The binder, a nanobody, covers a helical face of a bacterial nucleotidyltransferase domain protein, rich in aromatic and aliphatic side chains, along with a neighbouring strand and loops that carry charged residues.

Target: MSDGKFGLSEKLLKSMEDIFKLKPQVERVLIYGSRAKGNYSKGSDIDITIVAPEMNFSEYLRLYSMLEDLEIPYRLDVTKYEMLEDNIKEHIKRVGQEIYNRERS

Starting nanobody: QVQLVESGGGPVEAGGSLRLSCAASGRTSDIRVMAWFRQAPGKEREFLSVLFWKSGLTSIADSVKGRFTMSRDPAKITVYLQMNGLKPEDTAVYYCAASSRVKHFFSRNYEKIFDWGQGTQVTVSS

Modelled complex:
């Protein structure tokens, strides 16, 4: 099987992108954790963060649920960047890689 | 199945504080979120807060923001609700809930889908 970037198929990344596009408040999405660093194992989680300062919490939960409806073979953990503690934000700044940008998608 | 046991409720004077606990046992590895709800007599169950287990991220309902704080002890698989500045309108049965999927918050049958504790009574006197 030919996996795309971060050990994830191109089809999965495209499916996630299509969902992000439905929510205009989503400015950027970054992948972080082991998949962004390149040291993941076969079953590693997908850790992503949504940069969406204009998105309220209820809309964030709905976006999360739409992503859960994708039949992803890995555990998906979706965070909202603006709500993260500083240590996690610093981790994302260091290792995070952009997988969606509203201005360039 | 996850079993949830709430504790820490009881009578308290207005302006006082309480800390509720909810200990989870059973198949706890599937937990994605834990939440607090409350239900006053004759009213529908009200969402108060949610904690995402892996990230520790929490959110608090606007009605209690600034007064209530949710936290966890990952070693015990326990969540807490710290309640400060209590008012008589906070009188209710407080429920702990757990779910394996975030989307369950949007199901019309969420009360049957979530794992629930039996509740703990909080009574705030003026």
């Amino acid at each position: 099987m030919s996996d795309g970037k971060f050990g994830l198929s191109e089809k999965l990344l495209k499916s996630m992108e299509d969902i992000f596009k439905l929510k205009p408040q989503v400015e950027r999405v970054l992948i972080y954790g082991s998949r962004a660093k390149g040291n993941y194992s076969k079953g590693s989680d997908i850790d992503i963060t949504i940069v969406a300062p204009e998105m309220n919490f209820s809309e964030y939960l709905r976006l999360y649920s739409m992503l859960e409806d994708l039949e992803i073979p890995y555990r998906l953990d979706v965070t909202k960047y603006e709500m993260l503690e500083d240590n996690i934000k610093e981790h994302i700044k260091r290792v995070g890689q952009e997988i969606y940008n509203r201005e360039r998608s | 199945q996850v079993q949830l046991v709430e504790s820490g409720g009881g009578p308290v004077e207005a302006g006082g504080s309480l800390r509720l606990s909810c200990a989870a046992s059973g198949r706890t590895s599937d937990i994605r979120v834990m939440a607090w709800f409350r239900q006053a007599p004759g009213k529908e169950r009200e969402f108060l807060s949610v904690l995402f287990w892996k990230s520790g991220l929490t959110s608090i309902a606007d009605s209690v923001k600034g007064r209530f704080t949710m936290s966890r002890d990952p070693a015990k698989i326990t969540v807490y609700l710290q309640m400060n500045g209590l008012k008589p309108e906070d009188t209710a049965v407080y429920y702990c809930a757990a779910s394996s999927r975030v989307k369950h918050f949007f199901s019309r049958n969420y009360e049957k889908i979530f794992d629930w504790g039996q509740g703990t009574q909080v009574t705030v006197s003026s």

All structures and changes in binding described here come from computation, not experiment. Residues are numbered sequentially along each chain, not by an antibody scheme. Each variant is built on and compared with the template, the best design so far, and swaps are always in the binder.

Problem. Thr58 in CDR2 grazes the target's Met83. Is threonine 58 to isoleucine expected to increase affinity?

Solution. No change is expected, and the template stays. Isoleucine also just brushes Met83, probably too lightly for its hydrophobicity to count.

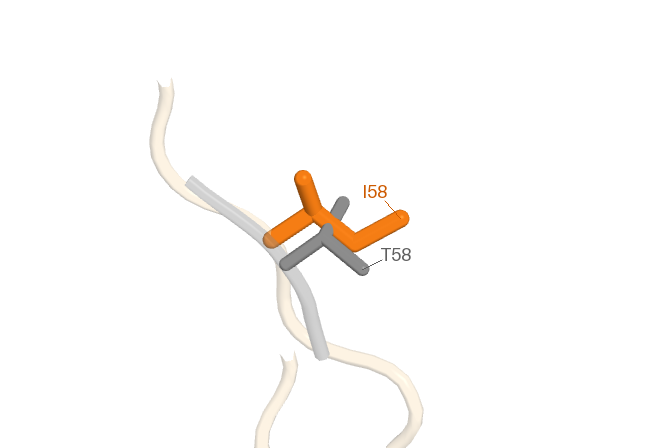
Threonine 58 to isoleucine, with old side chains gray, new ones orange and target residues blue, though none is close enough to appear here. In every panel, a dashed line is a polar contact in that particular model; the discussion ignores those that don't recur across predictions.

Problem. Phe52 in CDR2 rests against the target's Phe57, Tyr60, Leu61 and Tyr64. Characterise the predicted outcome of phenylalanine 52 to leucine.

Solution. Greatly improved predicted binding, making this the template. Leucine keeps all but Phe57. The binder's Ser29 and Ile31 gain backbone hydrogen bonds to the target's Arg75, and its Phe105 reaches Leu61. A smaller hydrophobic side chain may let the surrounding loops settle closer.

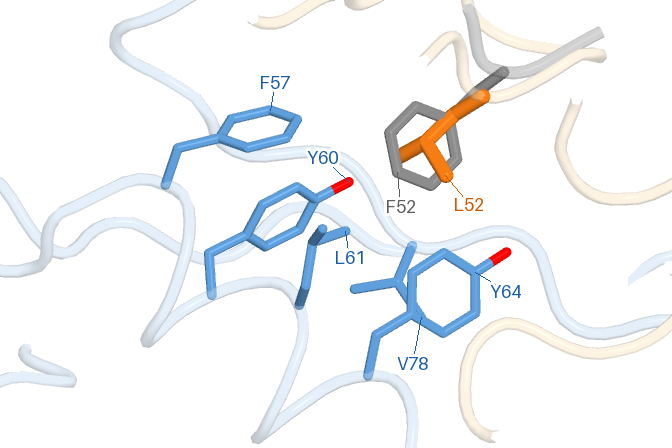
Phenylalanine 52 to leucine, with the target's Phe57, Tyr60, Leu61 and Tyr64.

Problem. Lys54 in CDR2 forms salt bridges with the target's Asp45, Asp47 and Asp77. What does lysine 54 to arginine do to predicted affinity?

Solution. Nothing meaningful, so lysine stays. Arginine bridges Asp45 and Asp47 and lies against Asp77, while the binder's Ile31 loses its hydrogen bond. Either positive side chain seems to suit this acidic cluster.

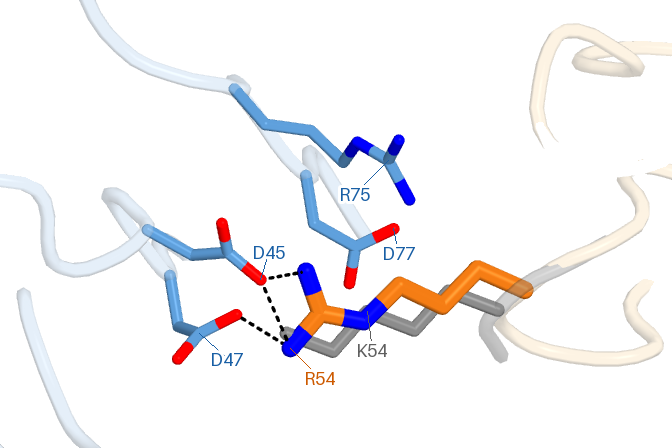
Lysine 54 to arginine, with the target's Asp45, Asp47 and Asp77.

Problem. Arg32 in CDR1 lies against the target's Arg75, despite their like charges, and hydrogen-bonds to the backbone of Leu76. Is arginine 32 to isoleucine predicted to hurt binding?

Solution. Yes, predicted binding suffers badly, and the swap is dropped. No reliable bound arrangement emerges, leaving the cause uncertain. In this template, arginine's contacts may outweigh its repulsion.

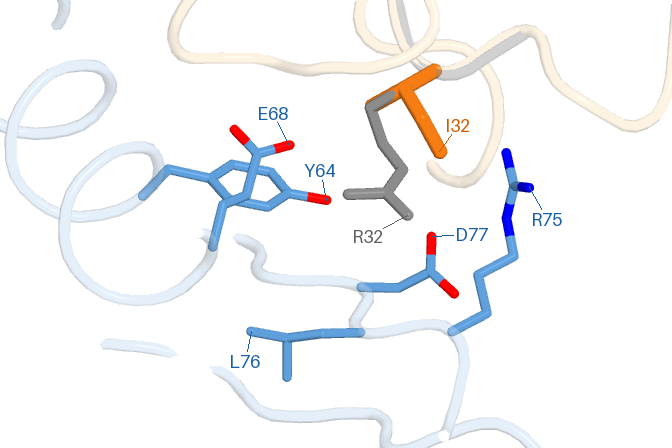
Arginine 32 to isoleucine, laid onto the template's pose, with the target's Arg75 and Leu76.

Problem. Leu52 touches the target's Tyr60, Leu61 and Tyr64. Val102 in CDR3 touches Leu61, Tyr64 and Glu68, also making a backbone hydrogen bond to the last. What are leucine 52 to isoleucine and valine 102 to phenylalanine likely to do together?

Solution. Likely diminish binding, so neither is kept. Ile52 adds the target's Phe57 and Phe102 adds Ser65, but the binder's Ser29 and Ile31 lose their bonds to Arg75. Either new shape could be shifting the binder.

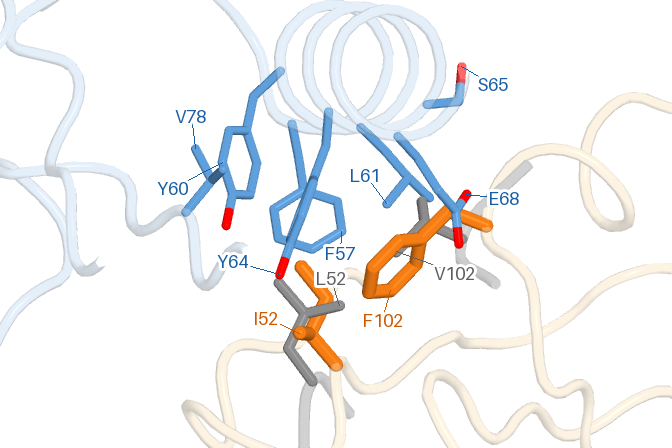
Leucine 52 to isoleucine and valine 102 to phenylalanine, with the target's Phe57, Tyr60, Leu61, Tyr64, Ser65 and Glu68.

Problem. Asp30 in CDR1 skims the target's Arg75. Is aspartate 30 to serine expected to increase affinity?

Solution. No change is expected, and aspartate remains. Serine makes no lasting contact, suggesting that the negative charge contributes little.

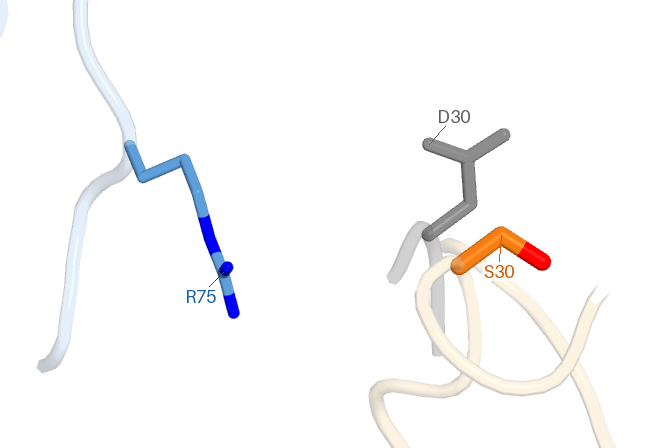
Aspartate 30 to serine, with the target's Arg75.

Problem. Val102 sits against the target's Leu61, Tyr64 and Glu68. Beside it, Lys103 makes a backbone hydrogen bond to Glu68 and a salt bridge with Asp69. Characterise the predicted outcome of valine 102 to serine with lysine 103 to arginine.

Solution. Severely impaired predicted binding, and both are discarded. The variant cannot be placed on the target with confidence. Losing valine's hydrophobic contact is a plausible cause, but arginine may share responsibility.

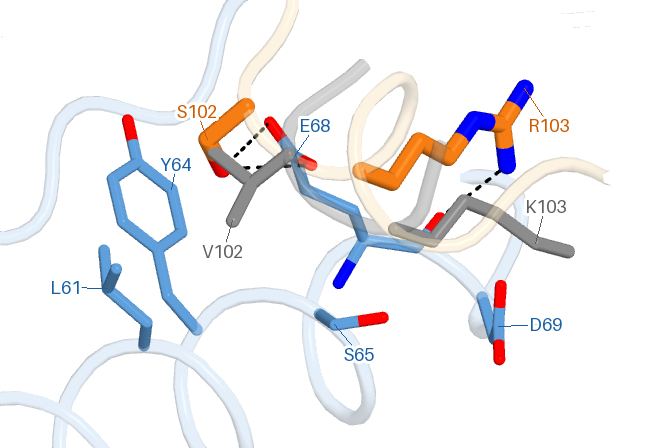
Valine 102 to serine and lysine 103 to arginine, with the target's Leu61, Tyr64, Glu68 and Asp69.

Problem. Arg32 still meets the target's Arg75 and Leu76, while Leu57 in CDR2 leans on Thr79 and Met83. What does arginine 32 to isoleucine with leucine 57 to alanine do to predicted affinity?

Solution. The pair raises predicted affinity and enters the template. Ile32 nestles against the target's Tyr64 and Arg75 without repulsion, Ala57 keeps Met83, and Leu52 reaches Phe57. Lys54 gives up its bridges to Asp45 and Asp77, and Val102 its packing against Glu68. Since isoleucine alone fares so poorly, trimming position 57 may allow a seating that suits it, though alanine is not tested separately.

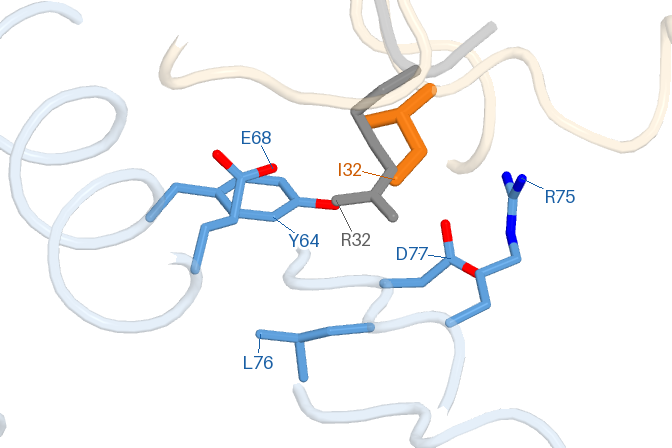
Arginine 32 to isoleucine in the paired variant, with the target's Tyr64, Arg75 and Leu76.

Problem. Ile31 in CDR1 makes a backbone hydrogen bond to the target's Arg75. Is isoleucine 31 to tryptophan predicted to hurt binding?

Solution. Yes, predicted binding suffers, and isoleucine stays. The hydrogen bond survives, so the contacts do not explain the loss. The bulky ring may fit the loop poorly.

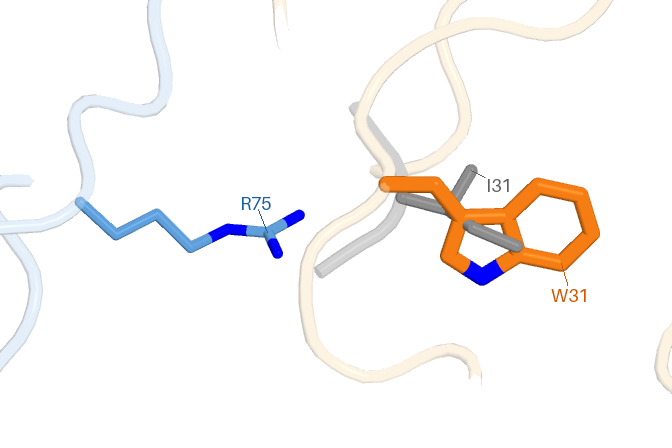
Isoleucine 31 to tryptophan, with the target's Arg75.

Problem. Lys103 touches the target's Ser65, hydrogen-bonds to Glu68 and pairs with Asp69. What is lysine 103 to isoleucine likely to do?

Solution. Likely diminish binding sharply, so lysine is retained. Isoleucine keeps the Ser65 contact and the backbone bond but merely lies against Asp69. Replacing a salt bridge with hydrocarbon beside a carboxylate probably accounts for the cost.

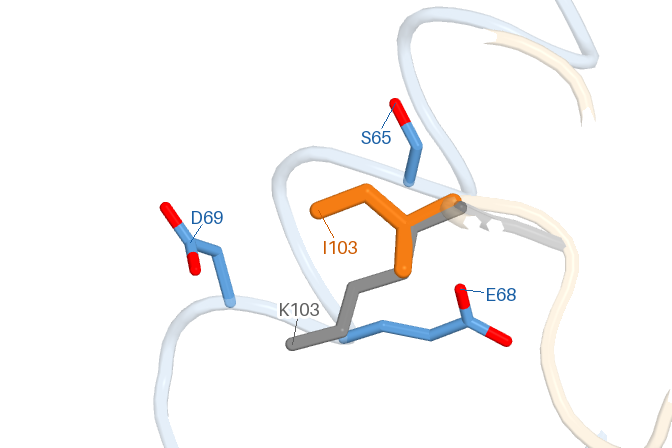
Lysine 103 to isoleucine, with the target's Ser65, Glu68 and Asp69.

Problem. Ser100 in CDR3 has only glancing contact with the target's Glu68. Is serine 100 to proline expected to increase affinity?

Solution. Yes, an increase is expected, and proline joins the template. The contacts are unchanged and offer no explanation. Proline restricts the backbone, so it may hold CDR3 in its binding shape.

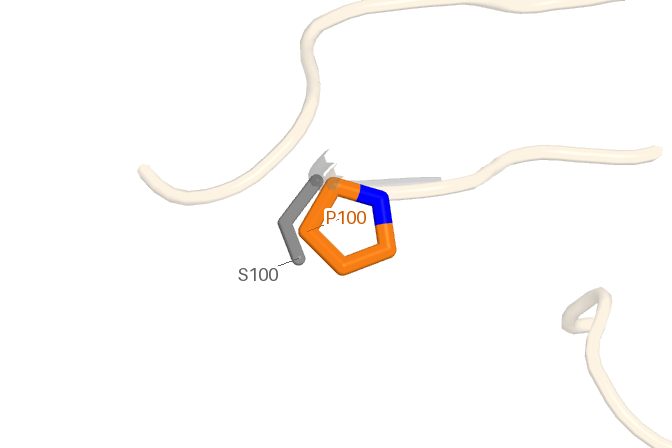
Serine 100 to proline, with no target residue near enough to draw.

Problem. Phe106 in CDR3 covers the target's Leu61, Arg62 and Ser65. Characterise the predicted outcome of phenylalanine 106 to leucine.

Solution. Essentially unchanged predicted binding, and the template stands. Leucine keeps Leu61 and Arg62, and the binder's Phe105 moves onto Leu61, while both Leu106 and Lys103 fall short of Ser65. An aromatic ring seems dispensable here.

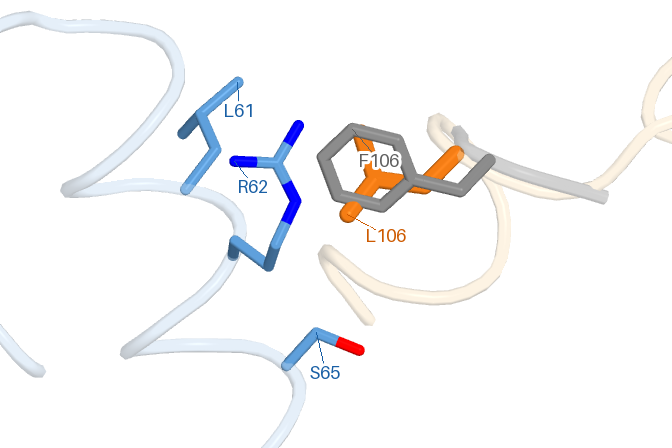
Phenylalanine 106 to leucine, with the target's Leu61, Arg62 and Ser65.

Problem. Asp30 remains at the fringe of the target's Arg75. What does aspartate 30 to proline do to predicted affinity?

Solution. It lowers predicted affinity greatly and is set aside. Proline presses against Arg75, but the binder's Ser29 loses its hydrogen bond there and Arg101 its packing against Glu68. Since serine is tolerated, backbone distortion is a likelier cause than lost charge.

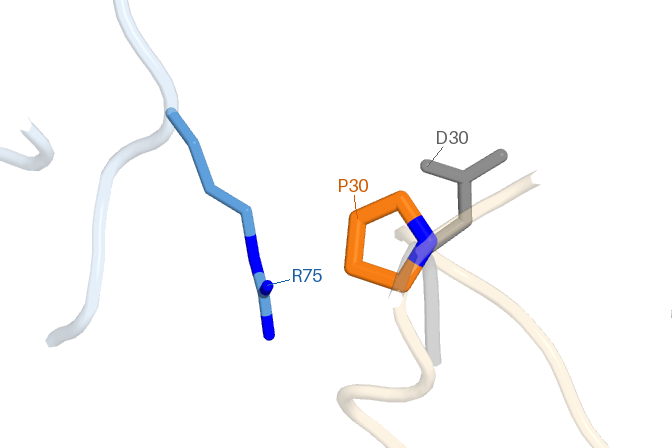
Aspartate 30 to proline, with the target's Arg75.

Problem. Lys54 now bridges the target's Asp47 and touches Asp77 and Thr79, while Ala57 touches Met83. Is lysine 54 to arginine with alanine 57 to isoleucine predicted to hurt binding?

Solution. Yes, predicted binding suffers, and neither is adopted. Arginine adds a bridge to Asp45 and isoleucine adds the target's Phe57 and Thr79, yet the binder's Ile32 leaves Tyr64 and its Ser55 leaves Thr79. Arginine is neutral in an earlier template, so renewed bulk at 57 is suspect, though unproven.

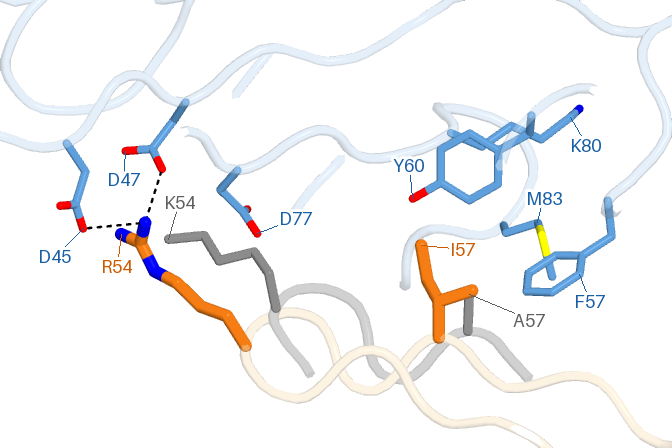
Lysine 54 to arginine and alanine 57 to isoleucine, with the target's Asp45, Asp47, Phe57, Asp77 and Met83.

Problem. Phe106 spans the target's Leu61, Arg62 and Ser65, while Lys112 in CDR3 has no stable contact. What are phenylalanine 106 to leucine and lysine 112 to glutamate likely to do together?

Solution. Likely diminish binding, so the template holds. Leu106 keeps only Leu61, and Glu112 stays clear of the target. Leucine alone is neutral, which implicates the charge reversal or the combination, perhaps through a change in loop shape.

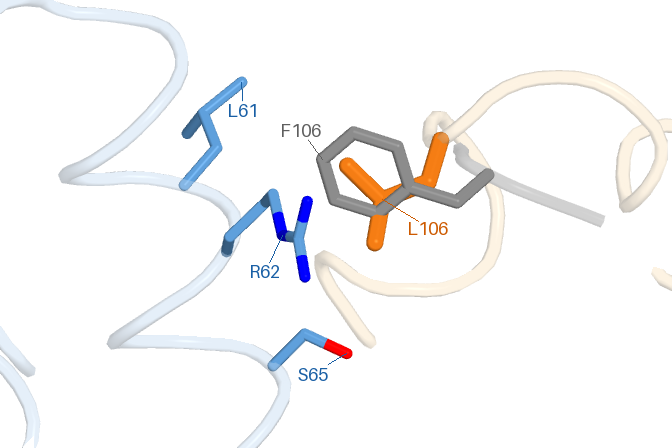
Phenylalanine 106 to leucine in the variant with Glu112, beside the target's Leu61, Arg62 and Ser65.

Problem. Asp30 just reaches the target's Arg75. In the current template, is aspartate 30 to serine expected to increase affinity?

Solution. Again no change is expected, and aspartate stays. Serine brushes Arg75 just as lightly, consistent with a peripheral side chain.

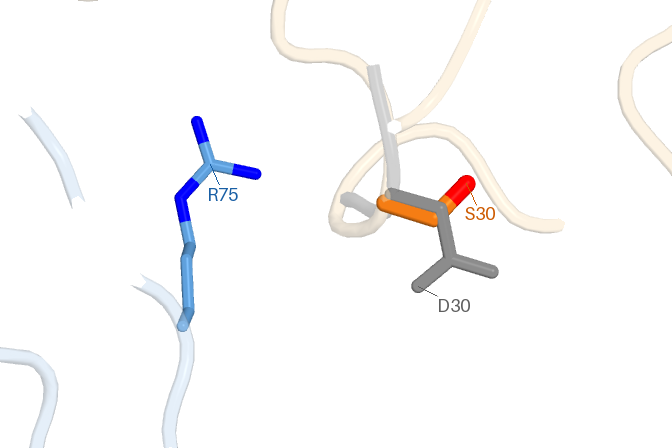
Aspartate 30 to serine in the current template, with the target's Arg75.

Problem. Val33 in CDR1 makes no sustained target contact, while Phe106 meets the target's Leu61, Arg62 and Ser65. Characterise the predicted outcome of valine 33 to alanine with phenylalanine 106 to leucine.

Solution. Impaired predicted binding, and neither is carried forward. Leu106 keeps Leu61 and Arg62, and Ala33 stays out of contact. The binder's Arg101 gains salt bridges to Glu68 and Asp69, but Leu52 loses Tyr64. With leucine neutral alone, Val33 may be supporting the loops from within.

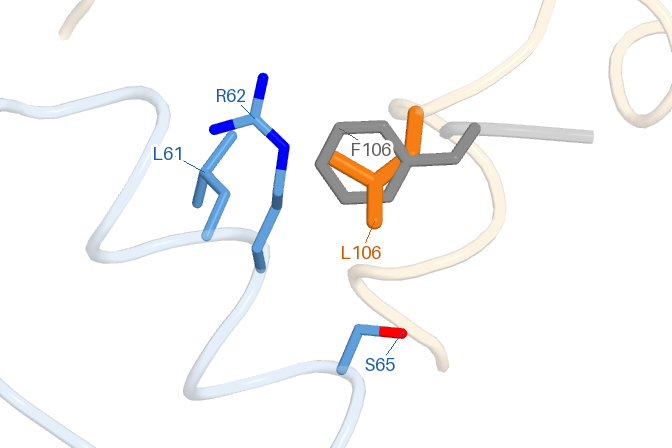
Phenylalanine 106 to leucine in the variant with Ala33, beside the target's Leu61, Arg62 and Ser65.

The best design carries Ile32, Leu52, Ala57 and Pro100. It has a confidently modelled interface and is predicted to bind far better than the starting nanobody.

Final sequence: QVQLVESGGGPVEAGGSLRLSCAASGRTSDIIVMAWFRQAPGKEREFLSVLLWKSGATSIADSVKGRFTMSRDPAKITVYLQMNGLKPEDTAVYYCAASPRVKHFFSRNYEKIFDWGQGTQVTVSS

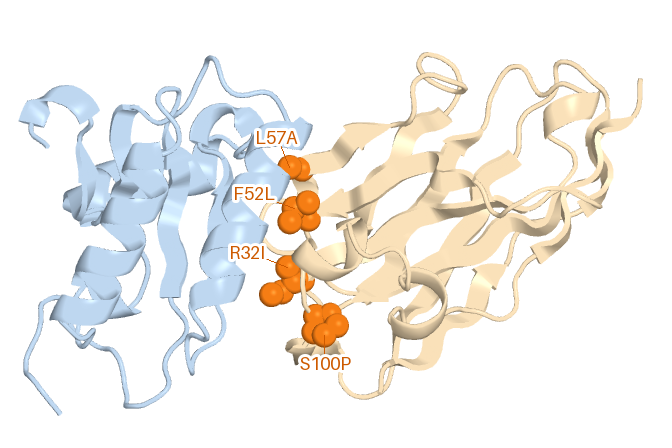
The final complex, with the target pale blue, the binder pale orange and the changed side chains as orange spheres.

The predictions favor hydrophobic side chains of moderate size over the target's Phe57, Tyr60, Leu61 and Tyr64: leucine at binder position 52, valine at 102, and phenylalanine or leucine at 106. Isoleucine at 32 is favored when paired with a small alanine at 57. The acidic flanks suit positive charge, with Lys54 facing the target's Asp47 and Lys103 facing Asp69. The better designs also keep backbone hydrogen bonds from binder residues 29 and 31 to the target's Arg75, and from 102 and 103 to Glu68, with Pro100 possibly steadying CDR3.

The predictions disfavor proline at binder position 30, tryptophan at 31, isoleucine at 103, and isoleucine at 32 while Leu57 remains. Paired swaps also suggest caution about changing Val102, enlarging Ala57, shrinking Val33 or reversing the charge of Lys112. Added contacts are not enough on this surface when they displace those already holding the loops in place.